# A helical minibinder against an Mth938-like domain

## The starting interface

The starting design is a 94-residue minibinder that lays its fourth and fifth helices across an Mth938-like domain-containing protein from Actinomycetota. All structures and binding effects described here are computed rather than measured, and may be mistaken.

Target sequence: MARLGDYRFGRLTVDGTEHTRDLIVLPDRVVSDWWRREGHSLALEDLEEVLDALPERLILGVGAHGRLRPDPAVIAALERRGVTIECLPTDAAVRRYGELDERRTAAALHLTC

Starting binder sequence: GMFEELYEEIKRLGKSEENLDAARGLIELSRGEYIPAKYKEVARLAAKVDEDIARVIENLSERAKSMSPKRRRLFLSWKLEDIHDYFASVVRSQ

Predicted structure:
Amino acid sequence: MARLGDYRFGRLTVDGTEHTRDLIVLPDRVVSDWWRREGHSLALEDLEEVLDALPERLILGVGAHGRLRPDPAVIAALERRGVTIECLPTDAAVRRYGELDERRTAAALHLTC
Amino acid sequence: GMFEELYEEIKRLGKSEENLDAARGLIELSRGEYIPAKYKEVARLAAKVDEDIARVIENLSERAKSMSPKRRRLFLSWKLEDIHDYFASVVRSQ
């Protein structure tokens, strides 16, 4: 059974529970109500809580129309930690996550655009 | 702005009155101060077009209630852009 379920604009099912706010899915927990300082920018402080818990791969769902952009500092920090980042429209990010080993993959998901 | 342009596109494409009503409501939300009752009204208009748009409008209104006025303006601005992009895609696929 897939950990990430039905994605629609503004909602996603995780482990059978519906979420309507942005979130980060880690191998061992879900950070719900994920808040970013800038709505369409991903800054390093937005990942600070989870940075040391990230597995080898992070799937970034950048919204249905790709409005979310990671700052260069985020890319550099992930690279230094050996974390591969993939940025995809959120529907594609959900599908991509389902193709990978959830014990080695995190997903940070912007559920609207 | 982008909502006014979308309204004119809906008219040009000959789309339904429900689409026009929802777009007009969203223009009002984009121009005005945060008023929860107005968000609820526009969510009801949007529900005739797309349930996901309506639900997002309701949810963001509820979240905005607990924000400072400055943070609320930014939050709502970003979310209305998200709604605009999605609504435009719904209209164009009709």

The site consists mostly of loops. From binder helix 4, Asp52 pairs with target Arg8, while Arg55 and Arg63 lie near target Arg11 and Arg21. Binder Val56, Ile83 and Tyr86 surround target Phe9, and binder Met67, Arg71 and Phe75 meet target Trp35. On helix 5, Trp78 covers the target's Glu38–His40 loop, and Asp82 hydrogen-bonds to target His40, His110 and Thr112. Each mutant is built from and compared with the parent sequence, meaning the best design so far.

## Contacts along the two helices

Carrying D52E/K79T/I83T, the binder forms a predicted interaction far weaker than that of the parent sequence. No reliable pose emerges, so only the old contacts offer clues: the mutations alter the salt bridge to target Arg8, a hydrogen bond to Thr112 and hydrophobic contact with Phe9. Their effects cannot be separated.

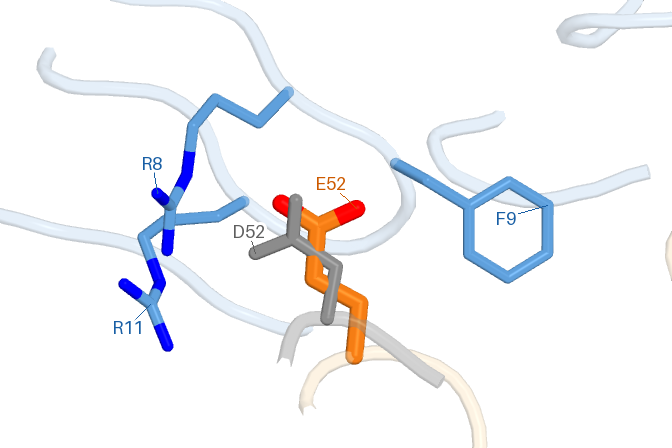
D52E beside target Arg8, Phe9 and Arg11, with the old side chain gray, the new one orange and target residues blue. Each close-up shows one of several predicted models, with close polar atoms joined by dashes; the text goes by what most predictions agree on, which may be fewer bonds.

With V56T/R71K/W78Y, the binder is expected to bind the target more avidly. Thr56 keeps target Phe9 but leaves Thr112, Lys71 still meets target Trp35, and the smaller Tyr78 covers target Gly39 and His40 without Glu38. Binder Arg55 and Lys79 gain salt bridges to target Glu18 and Asp22, although Asp82 loses hydrogen bonds. No single mutation can be credited here, and all three enter the parent sequence.

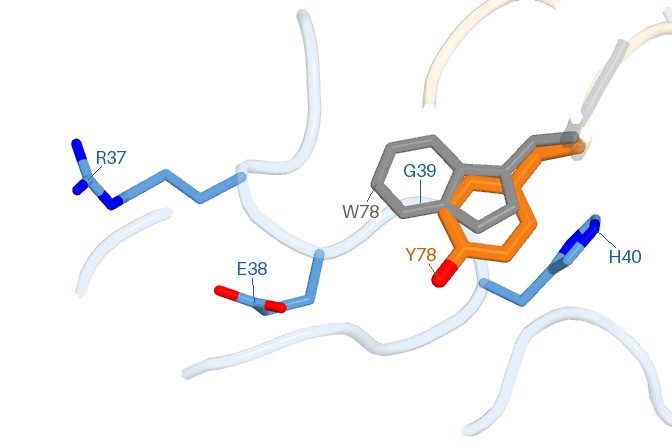
W78Y against target Arg37, Glu38, Gly39 and His40.

R63E, applied to this binder, yields a tighter predicted binder. Arg63 holds a positive charge close to target Arg21, whereas glutamate forms a salt bridge with it, so replacing repulsion with attraction probably explains the gain. Binder Asn59 also comes to rest on target Thr20. Glu63 is carried forward.

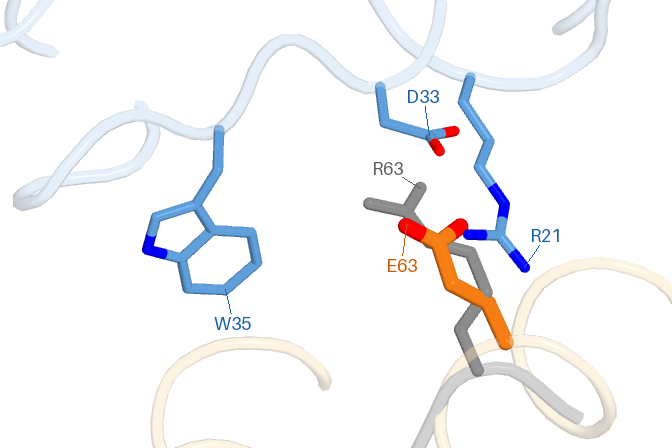
R63E near target Arg21, Asp33 and Trp35.

Mutant I83L/D85L/Y86F shows a large loss in computed affinity. In the parent sequence, Ile83 and Tyr86 touch target Phe9 and Asp85 pairs with target Arg67. Leucine cannot supply that salt bridge, but the mutant has no dependable placement from which to identify the cause.

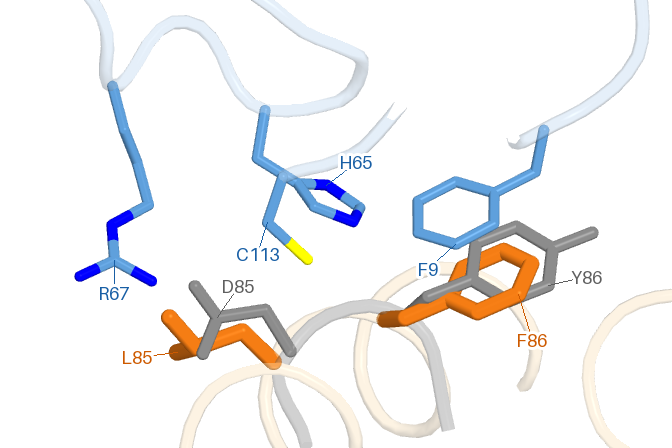
D85L and Y86F with target Phe9, His65, Arg67 and Cys113.

## The target loop from Trp35 to His40

Carrying Y78W, the binder forms a weaker modelled interaction than the parent sequence does. The restored tryptophan spreads over target Trp35, Arg37, Glu38 and Gly39 but gives up His40. This lone reversion suggests that tyrosine fits the loop better and contributes to the earlier gain; touching more residues is not necessarily an advantage.

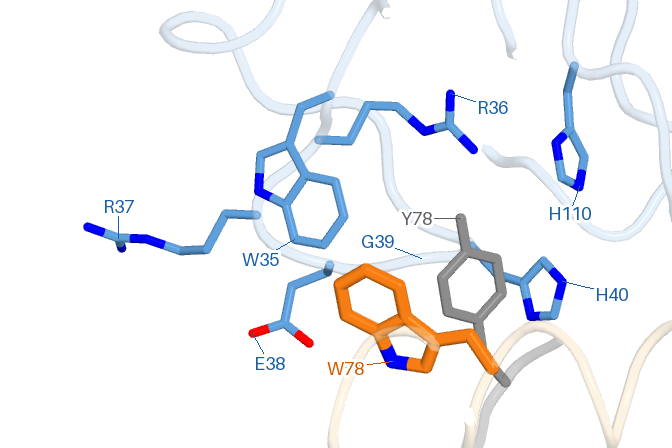
Y78W beside the target's Trp35–His40 loop and His110.

With L74R/F75Y/S89E, the binder is predicted to hold the target more avidly. Leu74 has no lasting contact, but Arg74 bonds to the backbone of target Arg37 and pairs with Glu38. Tyr75 keeps an aromatic ring on target Trp35, and Glu89 hydrogen-bonds to target His65, which serine only grazes. Binder Thr56 and Glu63 also gain hydrogen bonds, to the target's Phe9 backbone and Thr20. The added polar contacts plausibly share the credit, and all three mutations join the parent sequence.

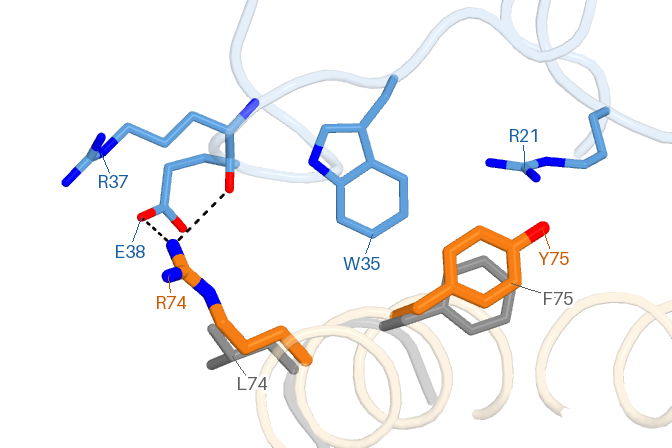
F75Y and L74R with target Arg21, Trp35, Arg37 and Glu38.

Y78K yields a much looser binder in the prediction. Lysine merely brushes target Arg37 and Gly39, and binder Asp82 loses its hydrogen bond to target His40. A flexible, charged chain appears to be a poor substitute for a ring resting on Gly39 and His40.

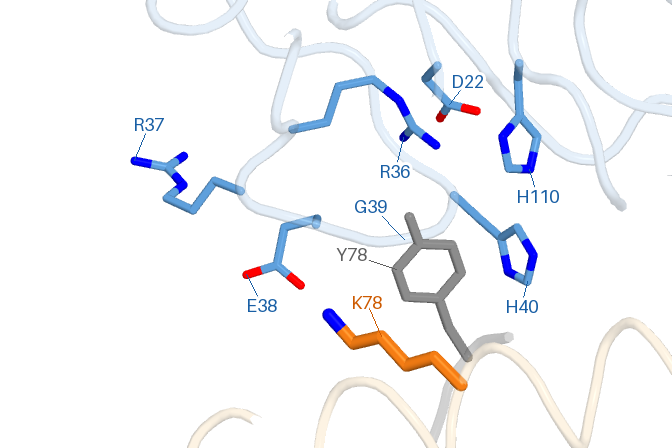
Y78K among target Asp22, Arg36–His40 and His110.

Mutant R55P/Y78L/D85N suffers a large drop in predicted affinity. Leu78 retains target Gly39 but not His40, and neutral Asn85 forfeits the salt bridge to target Arg67. Pro55 still touches target Arg11, though proline may distort helix 4. Any of these could outweigh a new salt bridge between binder Glu51 and target Arg8.

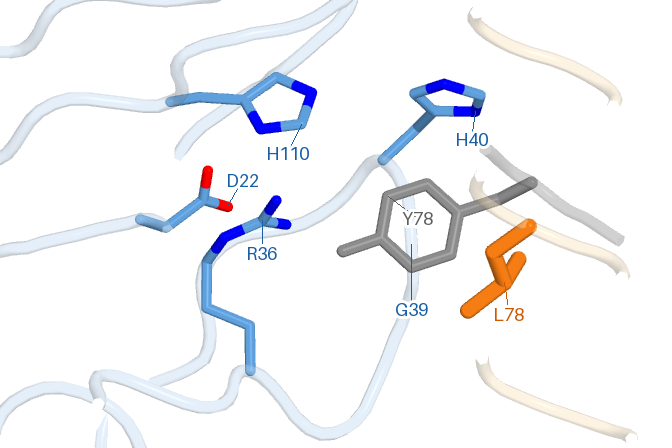
Y78L near target Gly39, His40 and His110.

## Around Phe9 and the target's C-terminus

Carrying N59E/E81N/I83M, the binder has a far weaker computed interaction than the parent sequence. The original residues respectively touch target Thr20, pair with Arg67 and lie against Phe9. The mutant cannot be placed with confidence, leaving the responsible mutation unknown.

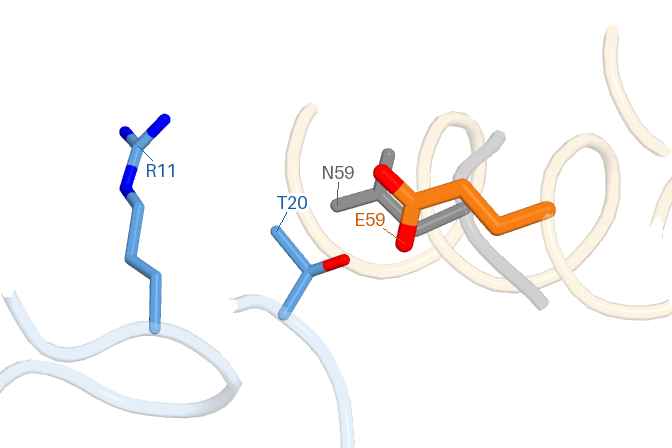
N59E beside target Arg11 and Thr20.

With D82I, the binder is expected to bind far less avidly. Asp82 hydrogen-bonds to target His40, His110, Thr112 and the Cys113 backbone, and pairs with Arg67. Isoleucine nestles against target Phe9, Thr112 and Cys113 but can make none of those polar links. Helix 4 also loses contacts, suggesting that this carboxylate helps seat the whole binder.

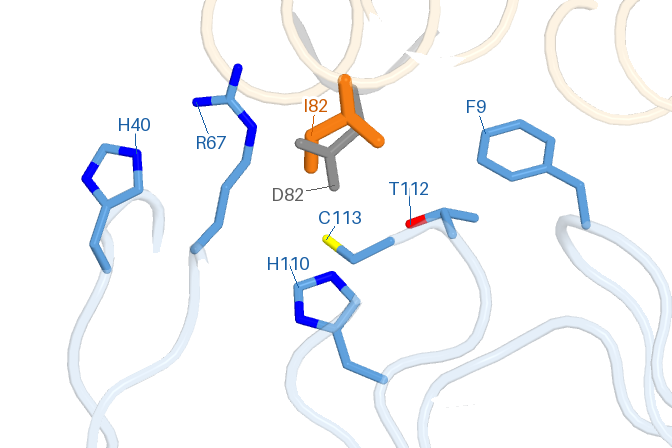
D82I among target Phe9, His40, Arg67, His110, Thr112 and Cys113.

Y86F, applied to the parent sequence, gives a looser predicted binder. Both rings lie against target Phe9, so the contacts do not explain the loss. The hydroxyl, the only chemical difference, nevertheless seems to matter.

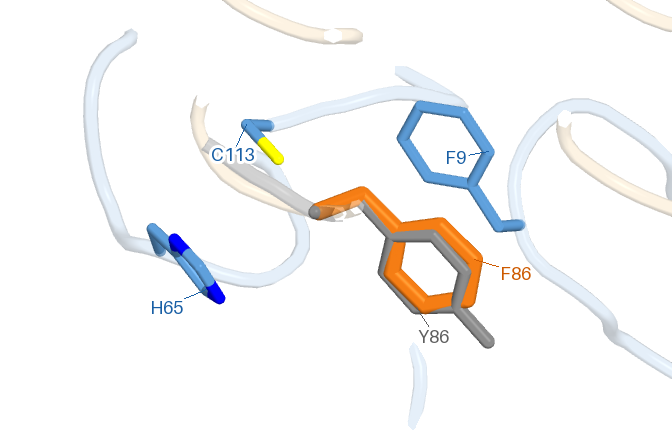
Y86F with target Phe9, His65 and Cys113.

Mutant R55Q/E63L/Y86I shows a steep loss in modelled affinity. Glutamine removes a positive charge near target Arg11, but leucine cannot keep Glu63's hydrogen bond to target Thr20, and isoleucine removes a ring from target Phe9. With no trustworthy pose, these remain candidate explanations.

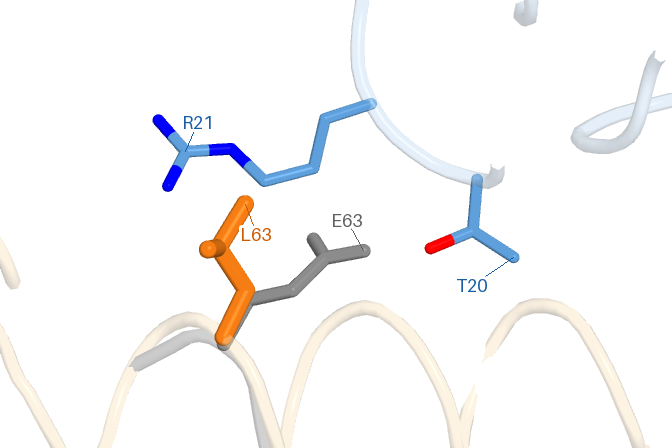
E63L near target Thr20 and Arg21, with the mutant laid onto the parent sequence's pose.

Carrying K71T/K79S/I83V, the binder forms a much weaker predicted interaction. Thr71 and Val83 still reach target Trp35 and Phe9, whereas Ser79 loses the hydrogen bond to target Thr112. Shorter side chains may fill the interface less well, and salt bridges gained elsewhere do not compensate.

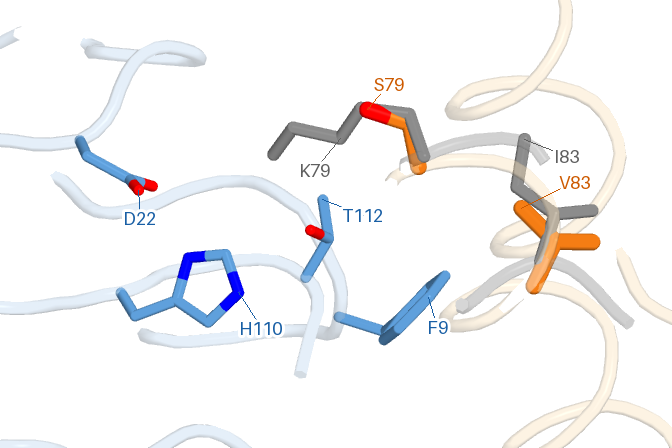
K79S and I83V with target Phe9, Asp22, His110 and Thr112.

## The target's arginines and the Trp35 loop

With D52P, the binder is predicted to bind much less avidly. Asp52 bridges target Arg8 and Arg11, both of which proline scarcely reaches. Binder Glu51 picks up Arg11, but Thr56 and Glu63 lose their hydrogen bonds. Both the missing charge and a disturbed helix could contribute.

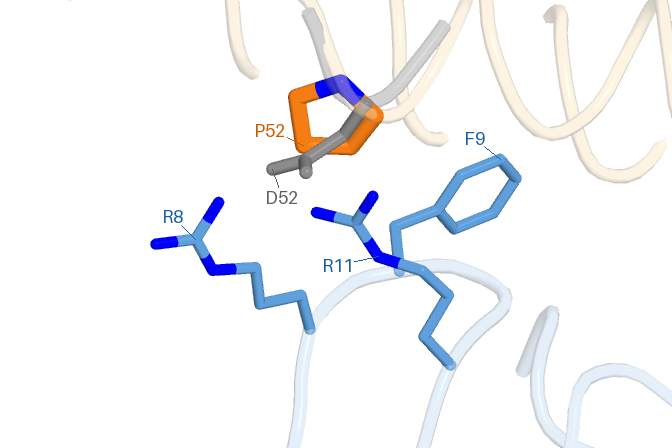
D52P beside target Arg8, Phe9 and Arg11.

E63R/R74L/Y75F, which restores three starting residues, yields a far looser computed binder. Arg63 again faces the like charge of target Arg21, despite finding a salt bridge with target Asp33, and neither Leu74 nor Phe75 maintains contact. The loss agrees with the earlier gains from the opposite mutations.

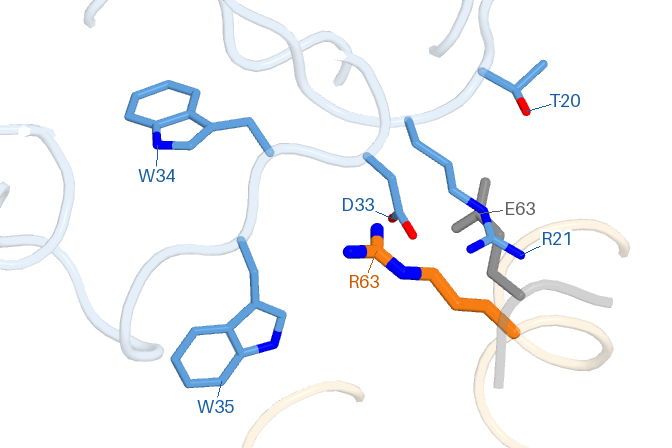
E63R near target Thr20, Arg21, Asp33 and Trp35.

Mutant D52A/K71L/R74W shows a large fall in predicted affinity. It removes the charges that pair with target Arg8, Arg11 and Glu38, and changes a neighbour of Trp35. Hydrophobic replacements probably suit those charged partners poorly, although no pose is secure enough to confirm this.

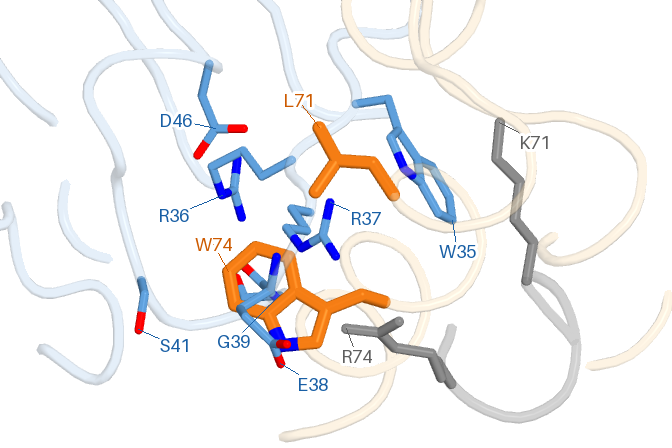
R74W and K71L beside target Trp35–Gly39, with the mutant laid onto the parent sequence's pose.

Carrying E63V, the binder forms a modelled interaction far weaker than that of the parent sequence. Valine still touches target Arg21 but can neither complement its charge nor hydrogen-bond to Thr20. Binder Asp52 and Asp82 also lose polar contacts. Simply avoiding a positive charge at position 63 thus appears insufficient.

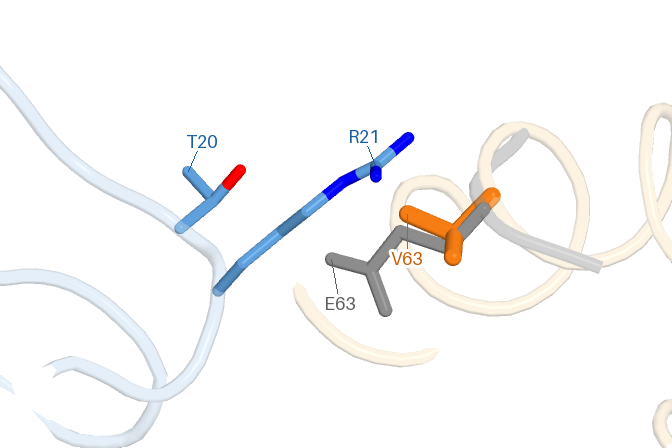
E63V beside target Thr20 and Arg21.

With E51D/M67I/Y78A, the binder is expected to hold the target far less avidly. Asp51 loses a marginal contact with target Arg11, Ile67 leaves target Trp35, and Ala78 keeps only target Gly39. Losing the ring is a plausible cause given Y78K, but it is not isolated here.

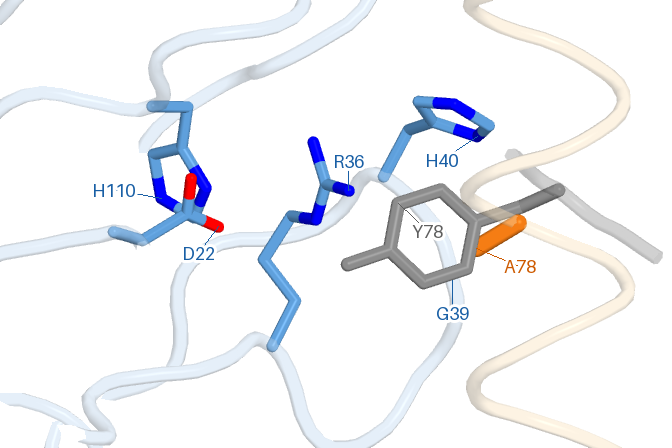
Y78A near target Gly39, His40 and His110.

T56V/R74Q/Y78W, applied to this binder, yields a looser predicted binder. Val56 touches target Phe9 and Thr112 but lacks the hydroxyl that bonds to the Phe9 backbone. Gln74 loses target Arg37 and Glu38, and Trp78 rests on target Gly39 alone. Since Y78W is unfavorable by itself, the share of the other mutations is uncertain.

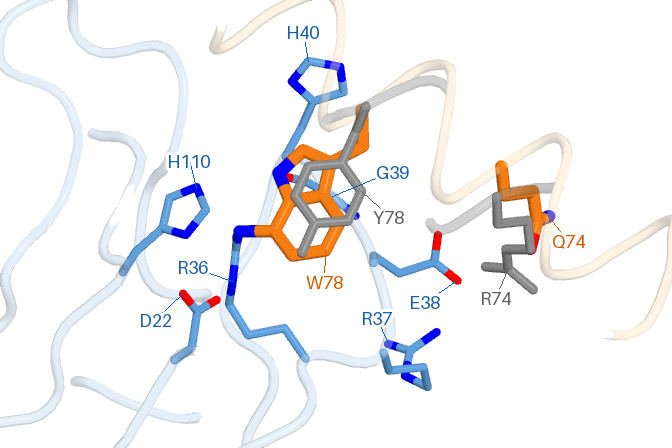
Y78W and R74Q with target Asp22, Arg36–His40 and His110.

## The interface as a whole

The best design carries V56T/R63E/R71K/L74R/F75Y/W78Y/S89E. It is predicted to bind far better than the starting design, with a confidently modelled interface.

Final binder sequence: GMFEELYEEIKRLGKSEENLDAARGLIELSRGEYIPAKYKEVARLAAKVDEDIARTIENLSEEAKSMSPKKRRRYLSYKLEDIHDYFAEVVRSQ

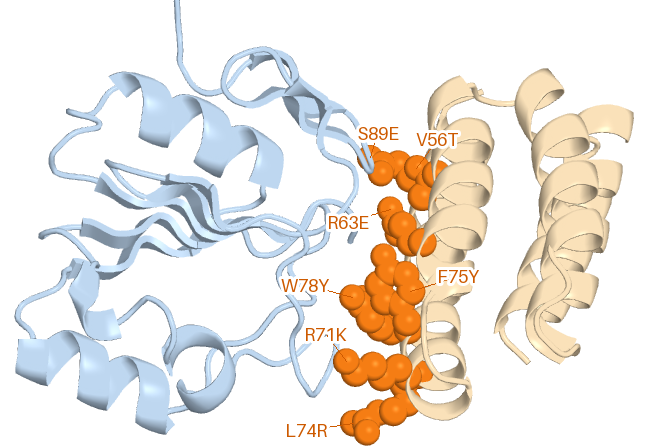
The final complex, with the target pale blue, the binder pale orange and side chains that differ from the start as orange spheres.

The predictions favor a binder that answers this arginine- and histidine-rich site with well-placed carboxylates. Single mutations support Asp82 among target His40, His110, Thr112 and Arg67, and Glu63 beside target Thr20 and Arg21. Asp52 against target Arg8 and Arg11 is also favored, although its only isolated replacement is proline. Tyrosine is preferred at binder position 78, over target Gly39 and His40, and at 86, against target Phe9; even other aromatic residues tried there fare worse.

Evidence from combined mutations more tentatively favors binder Arg74 facing target Glu38, acids at 81, 85 and 89 facing target Arg67 and His65, and hydrogen bonds from Thr56 and Lys79. It likewise supports keeping Ile83 on target Phe9, and Met67, Lys71 and Tyr75 around target Trp35. The predictions disfavor arginine or a hydrophobic residue at 63, a hydrophobic residue at 82, loss of the ring at 78, and proline in helix 4.